A lone tryptophan on a helix stands out in this site on protein-ribulosamine 3-kinase from Sordariomycetidae, among hydrophobic strand residues and loops bearing arginine and lysine. The binder was a 120-residue nanobody. Every structure and outcome here was computed, and none was measured.

Target sequence: MSDYCNTYRIEVRLPDGSSQVFFEKEGSGEEGYGCVQSAWMSENATYEFIPEHVPRPVATGTYKSRPDKHFFLAEFVEMIEDDIPREESYMKALAALHSRSMGKSPTGKFGFPVNTRFGNIEQDNTWSESWEEFWTRQMRDFLDKEDAAHNGEPHEELERLRPLFFEKVLPRYLRPLESDGRSVTPCLIHADLWPGNVKYQSDGETVCVYDACAMWAHNEGACGR

Starting nanobody: QVQLQESGGGLVQAGGSLRLSCAASGSIDDINIMGWYRQAPGKQRELLASITSYDITKYADSVKDRFTISRDNAKNTVYLQINSLKPEDTAVYYCNSLDFSYDGPPPDYWGQGTQVTVSS

Co-folded model of the target and the binder:
Amino acid sequence: MSDYCNTYRIEVRLPDGSSQVFFEKEGSGEEGYGCVQSAWMSENATYEFIPEHVPRPVATGTYKSRPDKHFFLAEFVEMIEDDIPREESYMKALAALHSRSMGKSPTGKFGFPVNTRFGNIEQDNTWSESWEEFWTRQMRDFLDKEDAAHNGEPHEELERLRPLFFEKVLPRYLRPLESDGRSVTPCLIHADLWPGNVKYQSDGETVCVYDACAMWAHNEGACGR
Amino acid sequence: QVQLQESGGGLVQAGGSLRLSCAASGSIDDINIMGWYRQAPGKQRELLASITSYDITKYADSVKDRFTISRDNAKNTVYLQINSLKPEDTAVYYCNSLDFSYDGPPPDYWGQGTQVTVSS
Repeated sequence: MSDYCNTYRIEVRLPDGSSQVFFEKEGSGEEGYGCVQSAWMSENATYEFIPEHVPRPVATGTYKSRPDKHFFLAEFVEMIEDDIPREESYMKALAALHSRSMGKSPTGKFGFPVNTRFGNIEQDNTWSESWEEFWTRQMRDFLDKEDAAHNGEPHEELERLRPLFFEKVLPRYLRPLESDGRSVTPCLIHADLWPGNVKYQSDGETVCVYDACAMWAHNEGACGR
Repeated sequence: QVQLQESGGGLVQAGGSLRLSCAASGSIDDINIMGWYRQAPGKQRELLASITSYDITKYADSVKDRFTISRDNAKNTVYLQINSLKPEDTAVYYCNSLDFSYDGPPPDYWGQGTQVTVSS
């Protein structure tokens, strides 16, 4: 997913012949640290509300033997590799995440304590009291970073449409959510849910979700793309 | 070198409680997961509870209503409160630590165990 992190499976053989297995994500330098911190903070946040669906976070830090290497560890959850969960199954897990976290943002606002990462793209999670402000800022920041990643050569038609999108389209769809006595209450969202980040656990029934790039958002902001 | 020392075991009547302690001596790194195991005669060692350096706990289903793991980082000590004891809880109880401060396979440390005997 990210160019700045690698993942590993760590198996520890115990004296009784059994094994304890961990998942590790690690990266080097500033970009690796950002990737690791995004993972650590996101998995801890989701584990708090849906621990039955998220591998238990174990640790984060920098290796003493390799001081430029940063890591995040979680317990490994036994999963079924060849069976993609039905949408109903992982939507149930997301509904639990959203309902259990509703109204529990630590600041009461939209955002997150750190900028989380969607692939290689750092998300601007600066706290905002308005859903329209937060989502609009995030979308603009995402598009600016996509332009930079393509050497500043955007498609001409898309450049002509950006002002219309931000000036007319977005306010038309977002502003009513917080007008006429309506309000949006933040809940925690996974923000990167796709088939590669969800699997059935060994019971064939309970899903495991992982690799979140979490934030406090409107629950419909989590809907798949 | 880390040495783990369990204490607090003993003979107790059914329905009673004990608080087991696991004290670490020597240098112990801050990034670890500590656990409590038990082994009854003729049985395999089983994990009962574990706790991370960030106080994130997990319990075996068989004990989650009766046992509580906690840690005191200032004392480098992990505790297991064992309540409503039954004769089938009779076992040697072991403390364990996995150290994640170094790249590669994490070294594991074990104590010598403390005996818990529950009489009817």

Numbering runs sequentially along each chain, without an antibody scheme. Each variant was built on the incumbent, the best design up to that point, and compared with it.

## Variant 1: F100M and Y102W

In the binder's CDR3, Phe100 lay against the target's Phe22, Val58 and Leu73, and Tyr102 against its Lys64. On this prediction, F100M with Y102W would make binding much weaker. No reliable complex emerged. Flexible methionine may have filled the hydrophobic patch less well than a ring, or tryptophan may have been too bulky.

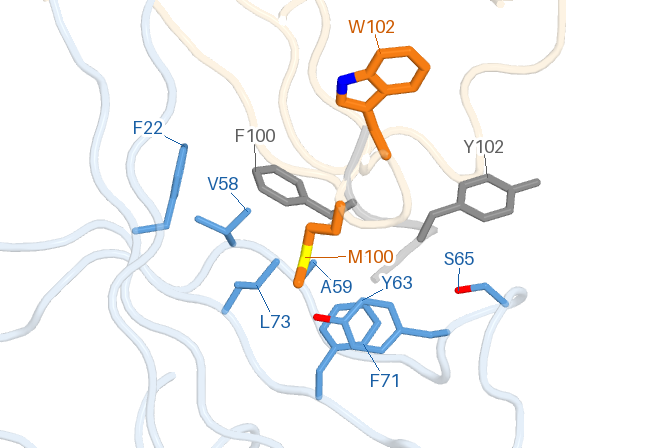
F100M and Y102W overlaid on the incumbent's pose near target Phe22, Val58 and Tyr63, with old side chains gray, new ones orange and target residues blue. In every panel, a dashed line is a polar contact in that particular model; the description keeps to bonds found in a majority of the models.

## Variant 2: S50H and F100P

The binder's Ser50, in CDR2, hydrogen-bonded to the target's Arg56, while Phe100 covered the hydrophobic patch. With S50H and F100P, predicted binding got far worse, and the nanobody could not be placed with confidence. Histidine may have crowded the arginine, while proline both removed an aromatic ring and constrained the backbone.

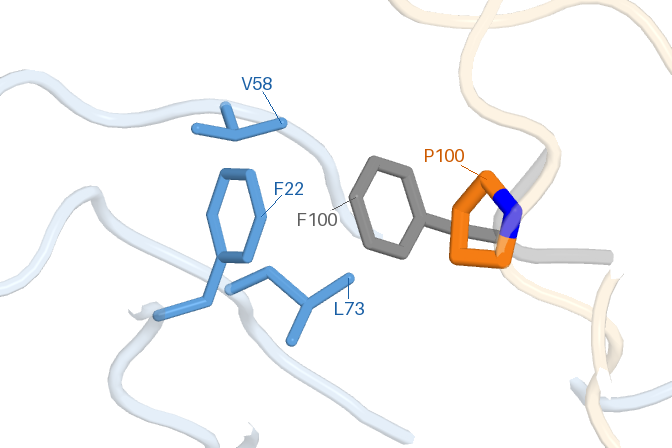
F100P overlaid on the incumbent's pose beside target Phe22, Val58 and Leu73.

## Variant 3: I33Y and T57W

Binder Ile33, in CDR1, only grazed the target's Arg56, Val58 and Glu75, and Thr57, in CDR2, just brushed its Tyr47 and Arg56. What I33Y and T57W produced was weaker predicted binding, with no dependable pose. Light contact did not necessarily mean there was room for large rings.

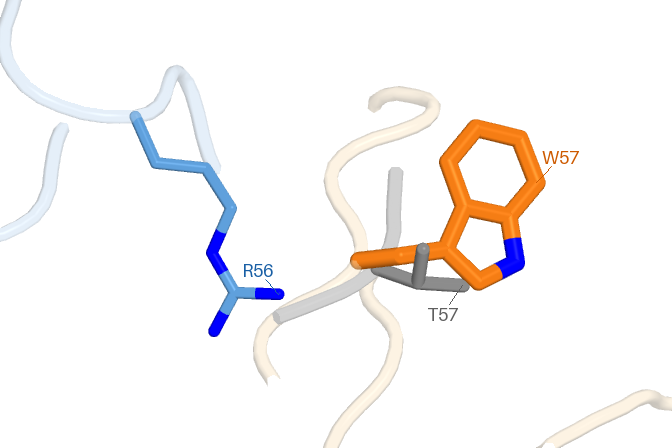
T57W overlaid on the incumbent's pose near target Arg56.

## Variant 4: I31L and S101R

Binder Ile31, in CDR1, rested on the target's Phe71. Ser101, in CDR3, touched the target's Lys64 and shared a backbone hydrogen bond with it. I31L with S101R amounted to a steep downgrade in modelled binding, and the placement was uncertain. An arginine beside that lysine may have been repelled, though the reshaped side chain at 31 could also have mattered.

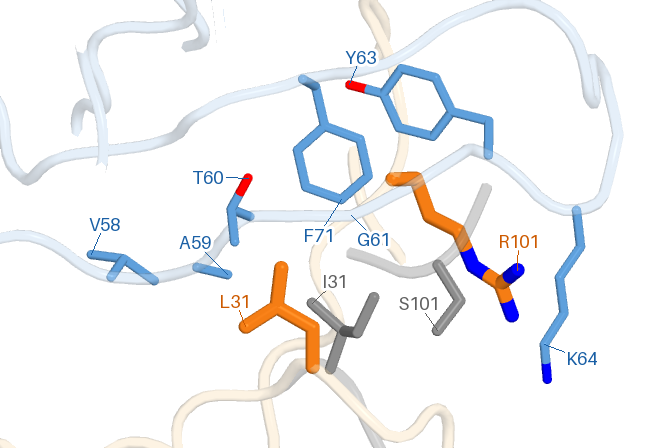
I31L and S101R overlaid on the incumbent's pose near target Phe71, Tyr63 and Lys64.

## Variant 5: I31L and L98P

I31L again altered the contact with the target's Phe71, this time alongside a swap of CDR3's Leu98, which leaned on the target's Phe22. In the model, I31L and L98P rendered the binder far less sticky, leaving no credible pose. Proline plausibly distorted the base of the loop. I31L was never tested alone, so its share remained unclear.

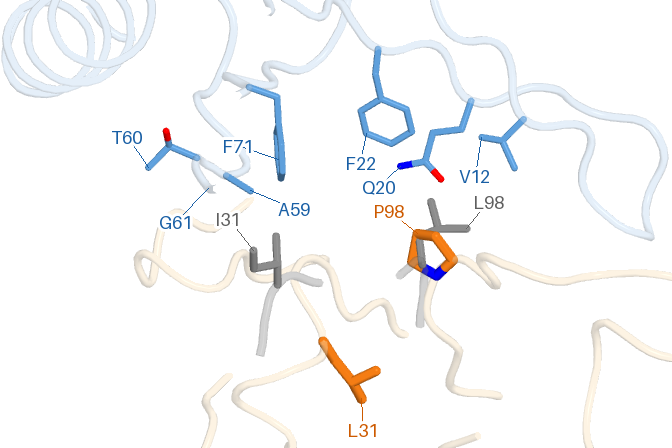
L98P and I31L overlaid on the incumbent's pose near target Val12, Phe22 and Phe71.

## Variant 6: I56V and L98E

Binder Ile56, in CDR2, nestled against the target's Tyr47, Arg56 and Pro57 and made a backbone hydrogen bond to that arginine. Leu98 touched the target's Phe22. By this prediction, I56V and L98E would weaken binding greatly. No trustworthy complex formed, perhaps because valine shortened a useful contact or glutamate brought charge to an oily surface.

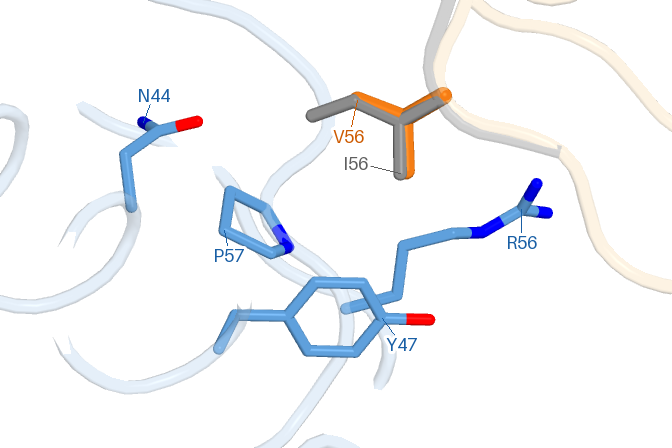
I56V overlaid on the incumbent's pose beside target Tyr47, Arg56 and Pro57.

## Variant 7: S101G and D108Q

Binder Ser101 met the target's Lys64 through packing and a backbone bond, while Asp108, also in CDR3, scarcely reached the target's Pro15. When it came to S101G and D108Q, computed binding got better. Gly101 gave up the packing but kept the bond, suggesting that the backbone was what counted there. Gln108 added a hydrogen bond to the backbone of the target's Arg13, which may have secured the loop. Both swaps were carried forward.

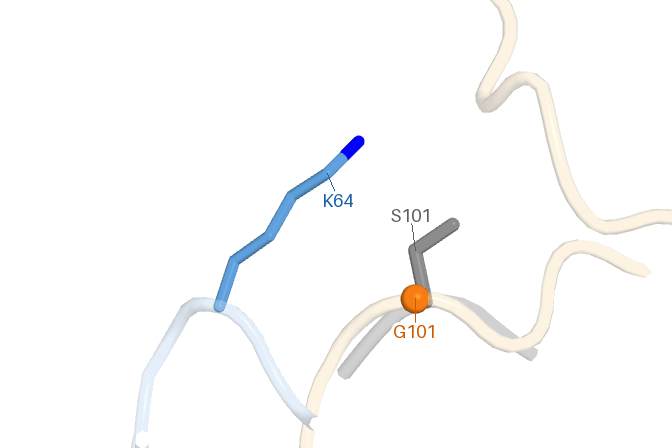
S101G beside target Lys64.

## Variant 8: D29N and Y54L

Binder Asp29, in CDR1, formed a salt bridge with the target's Lys64. Tyr54, in CDR2, lay on the target's Trp40 and Ala59 and hydrogen-bonded to the backbone of Thr60. D29N and Y54L yielded weaker predicted binding. Asn29 still touched and hydrogen-bonded to the lysine, but without a charge, and Leu54 retained only Trp40. Binder Ile56 and Phe100 also lost some packing. Losing either the charge pair or the broad ring could explain the decline.

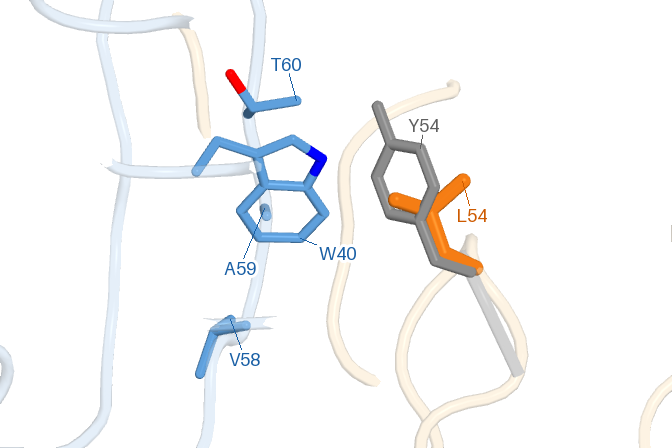
Y54L beside target Trp40, Ala59 and Thr60.

## Variant 9: S50D and T57D

Binder Ser50 hydrogen-bonded to the target's Arg56, and Thr57 sat at the fringe of the interface. S50D with T57D was an upgrade to predicted binding, and both entered the incumbent. Asp50 formed a salt bridge with Arg56, whereas Asp57 remained peripheral. The new charge pair was the likelier cause, although the swaps were not tested separately.

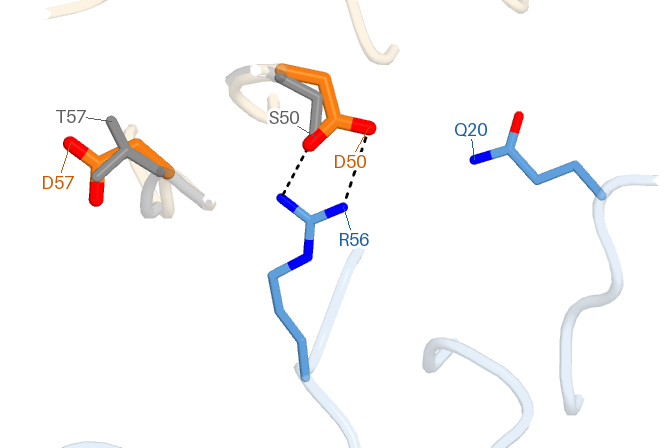
S50D and T57D near target Gln20 and Arg56.

## Variant 10: L98I and D99N

Binder Leu98 contacted the target's Phe22, while its CDR3 neighbour Asp99 had no lasting partner. As modelled, L98I and D99N made the binder stickier, and both were kept. Ile98 packed against the target's Val12 instead, and Asn99 still had no stable contact.

Elsewhere, binder Asp30 took over the Lys64 salt bridge from Asp29, and Ile31 and Phe100 gained the target's Ala59. Ile31 left the target's Phe71, and Ile56 left its Pro57. A subtle reseating may have helped, but these contacts offered no clear explanation.

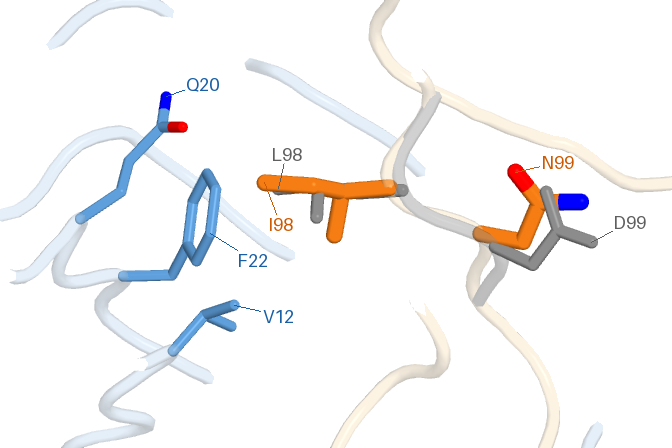
L98I and D99N near target Val12, Gln20 and Phe22.

## Variant 11: F100W and G101P

Binder Phe100 now spanned the target's Phe22, Val58, Ala59, Phe71 and Leu73, and Gly101 held the backbone bond to Lys64. On this prediction, F100W and G101P would make binding far weaker. Trp100 kept only Phe22 and Leu73. Pro101 touched the target's Tyr63 and Phe71, but the backbone bond vanished, as did binder Asp30's salt bridge. Proline's missing amide hydrogen and a poorer fit for the larger ring were both plausible causes.

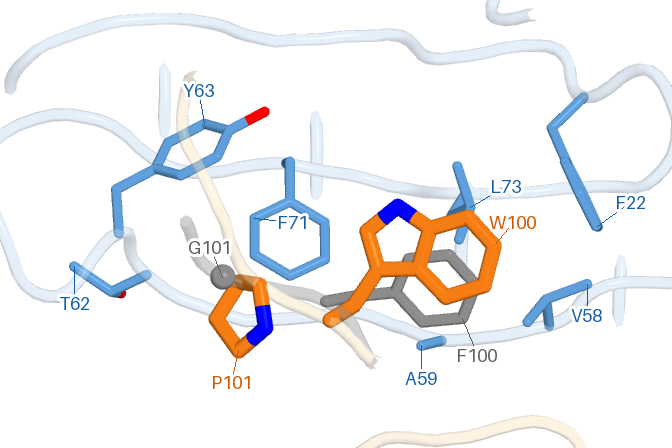
F100W and G101P among target Phe22, Tyr63, Phe71 and Leu73.

## Variant 12: Y54F and Y102E

Binder Tyr54 touched the target's Trp40 and bonded to the Thr60 backbone, while Tyr102 lay along its Lys64. With Y54F and Y102E, expected binding stayed about where it was, so the incumbent stood. Phe54 lost the hydrogen bond but packed against Trp40, Ala59 and Thr60. Glu102 traded the lysine contact for hydrogen bonds to the target's Ser65, which binder Asp103 released. Gains and losses apparently balanced.

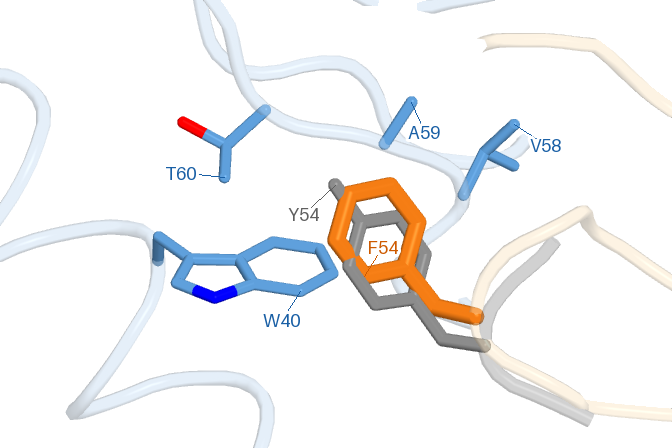
Y54F beside target Trp40, Ala59 and Thr60.

## Variant 13: D50Y and P106Q

Binder Asp50 paired with the target's Arg56, and Pro106, in CDR3, sat on its Ile10 and Val12. What D50Y and P106Q produced was much weaker computed binding, in a different pose. Tyr50 lay against the target's Leu14, Pro15 and Asp16, hydrogen-bonding to the last, and Gln106 found no consistent partner. Removing a salt bridge and a hydrophobic contact together probably destabilized the earlier arrangement.

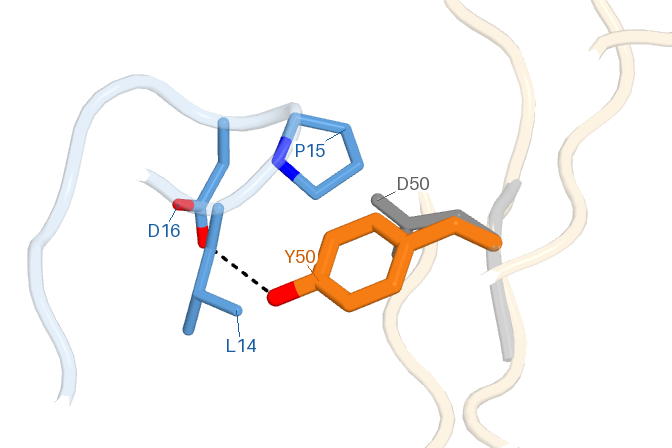
D50Y beside target Leu14, Pro15 and Asp16, with the old binder overlaid on the new pose.

## Variant 14: I33E and I56L

Binder Ile33 skimmed the target's Gln20, Phe22, Arg56 and Val58, while Ile56 packed against its Tyr47 and Arg56 and kept the backbone bond. I33E with I56L was a severe downgrade to predicted binding, with no convincing pose. Glutamate may have been buried near hydrophobic groups, or leucine's different branching may have spoiled the fit.

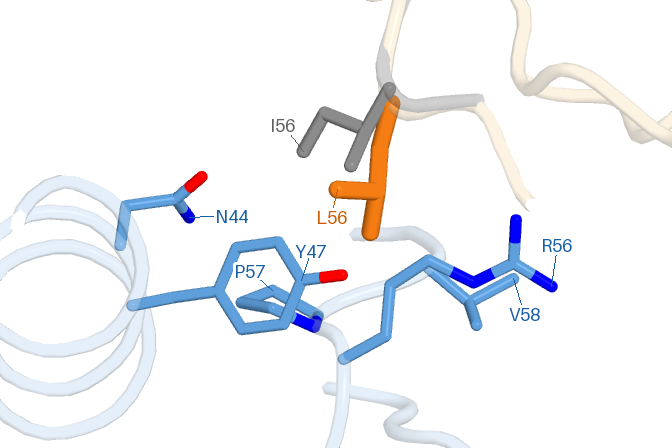
I56L overlaid on the incumbent's pose beside target Tyr47, Arg56 and Pro57.

## The resulting design

The best design was variant 10, carrying S50D, T57D, L98I, D99N, S101G and D108Q. Its predicted binding was far better than the starting nanobody's, and its interface was modelled with confidence.

Final nanobody: QVQLQESGGGLVQAGGSLRLSCAASGSIDDINIMGWYRQAPGKQRELLADITSYDIDKYADSVKDRFTISRDNAKNTVYLQINSLKPEDTAVYYCNSINFGYDGPPPQYWGQGTQVTVSS

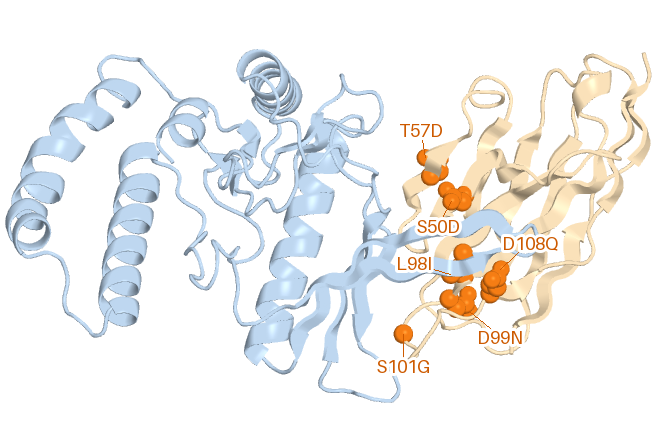
The whole final complex, with the target pale blue, the binder pale orange and side chains changed from the start as orange spheres.

## What the predictions favored

Because the swaps came in pairs, each positional preference was an inference. The predictions favored phenylalanine at binder position 100, over the target's Phe22, Val58, Ala59, Phe71 and Leu73. They also favored an aromatic ring at 54 against Trp40, isoleucine at 56 beside Tyr47, and compact hydrophobic residues at 98 and 106 near Val12.

Around that core, the favored design met the target's positive charges with aspartates: binder Asp50 with Arg56, Asp30 with Lys64 and Asp103 with Arg66. Binder Lys58 paired with the target's Glu75, while Gly101 and Gln108 bonded to the target's backbone.

The predictions argued against proline at binder positions 98, 100 and 101, bulky rings at 33, 50 and 57, glutamate at 33 or 98, and arginine at 101. Even conservative replacements for Ile31 and Ile56 appeared only in variants predicted to bind far more weakly.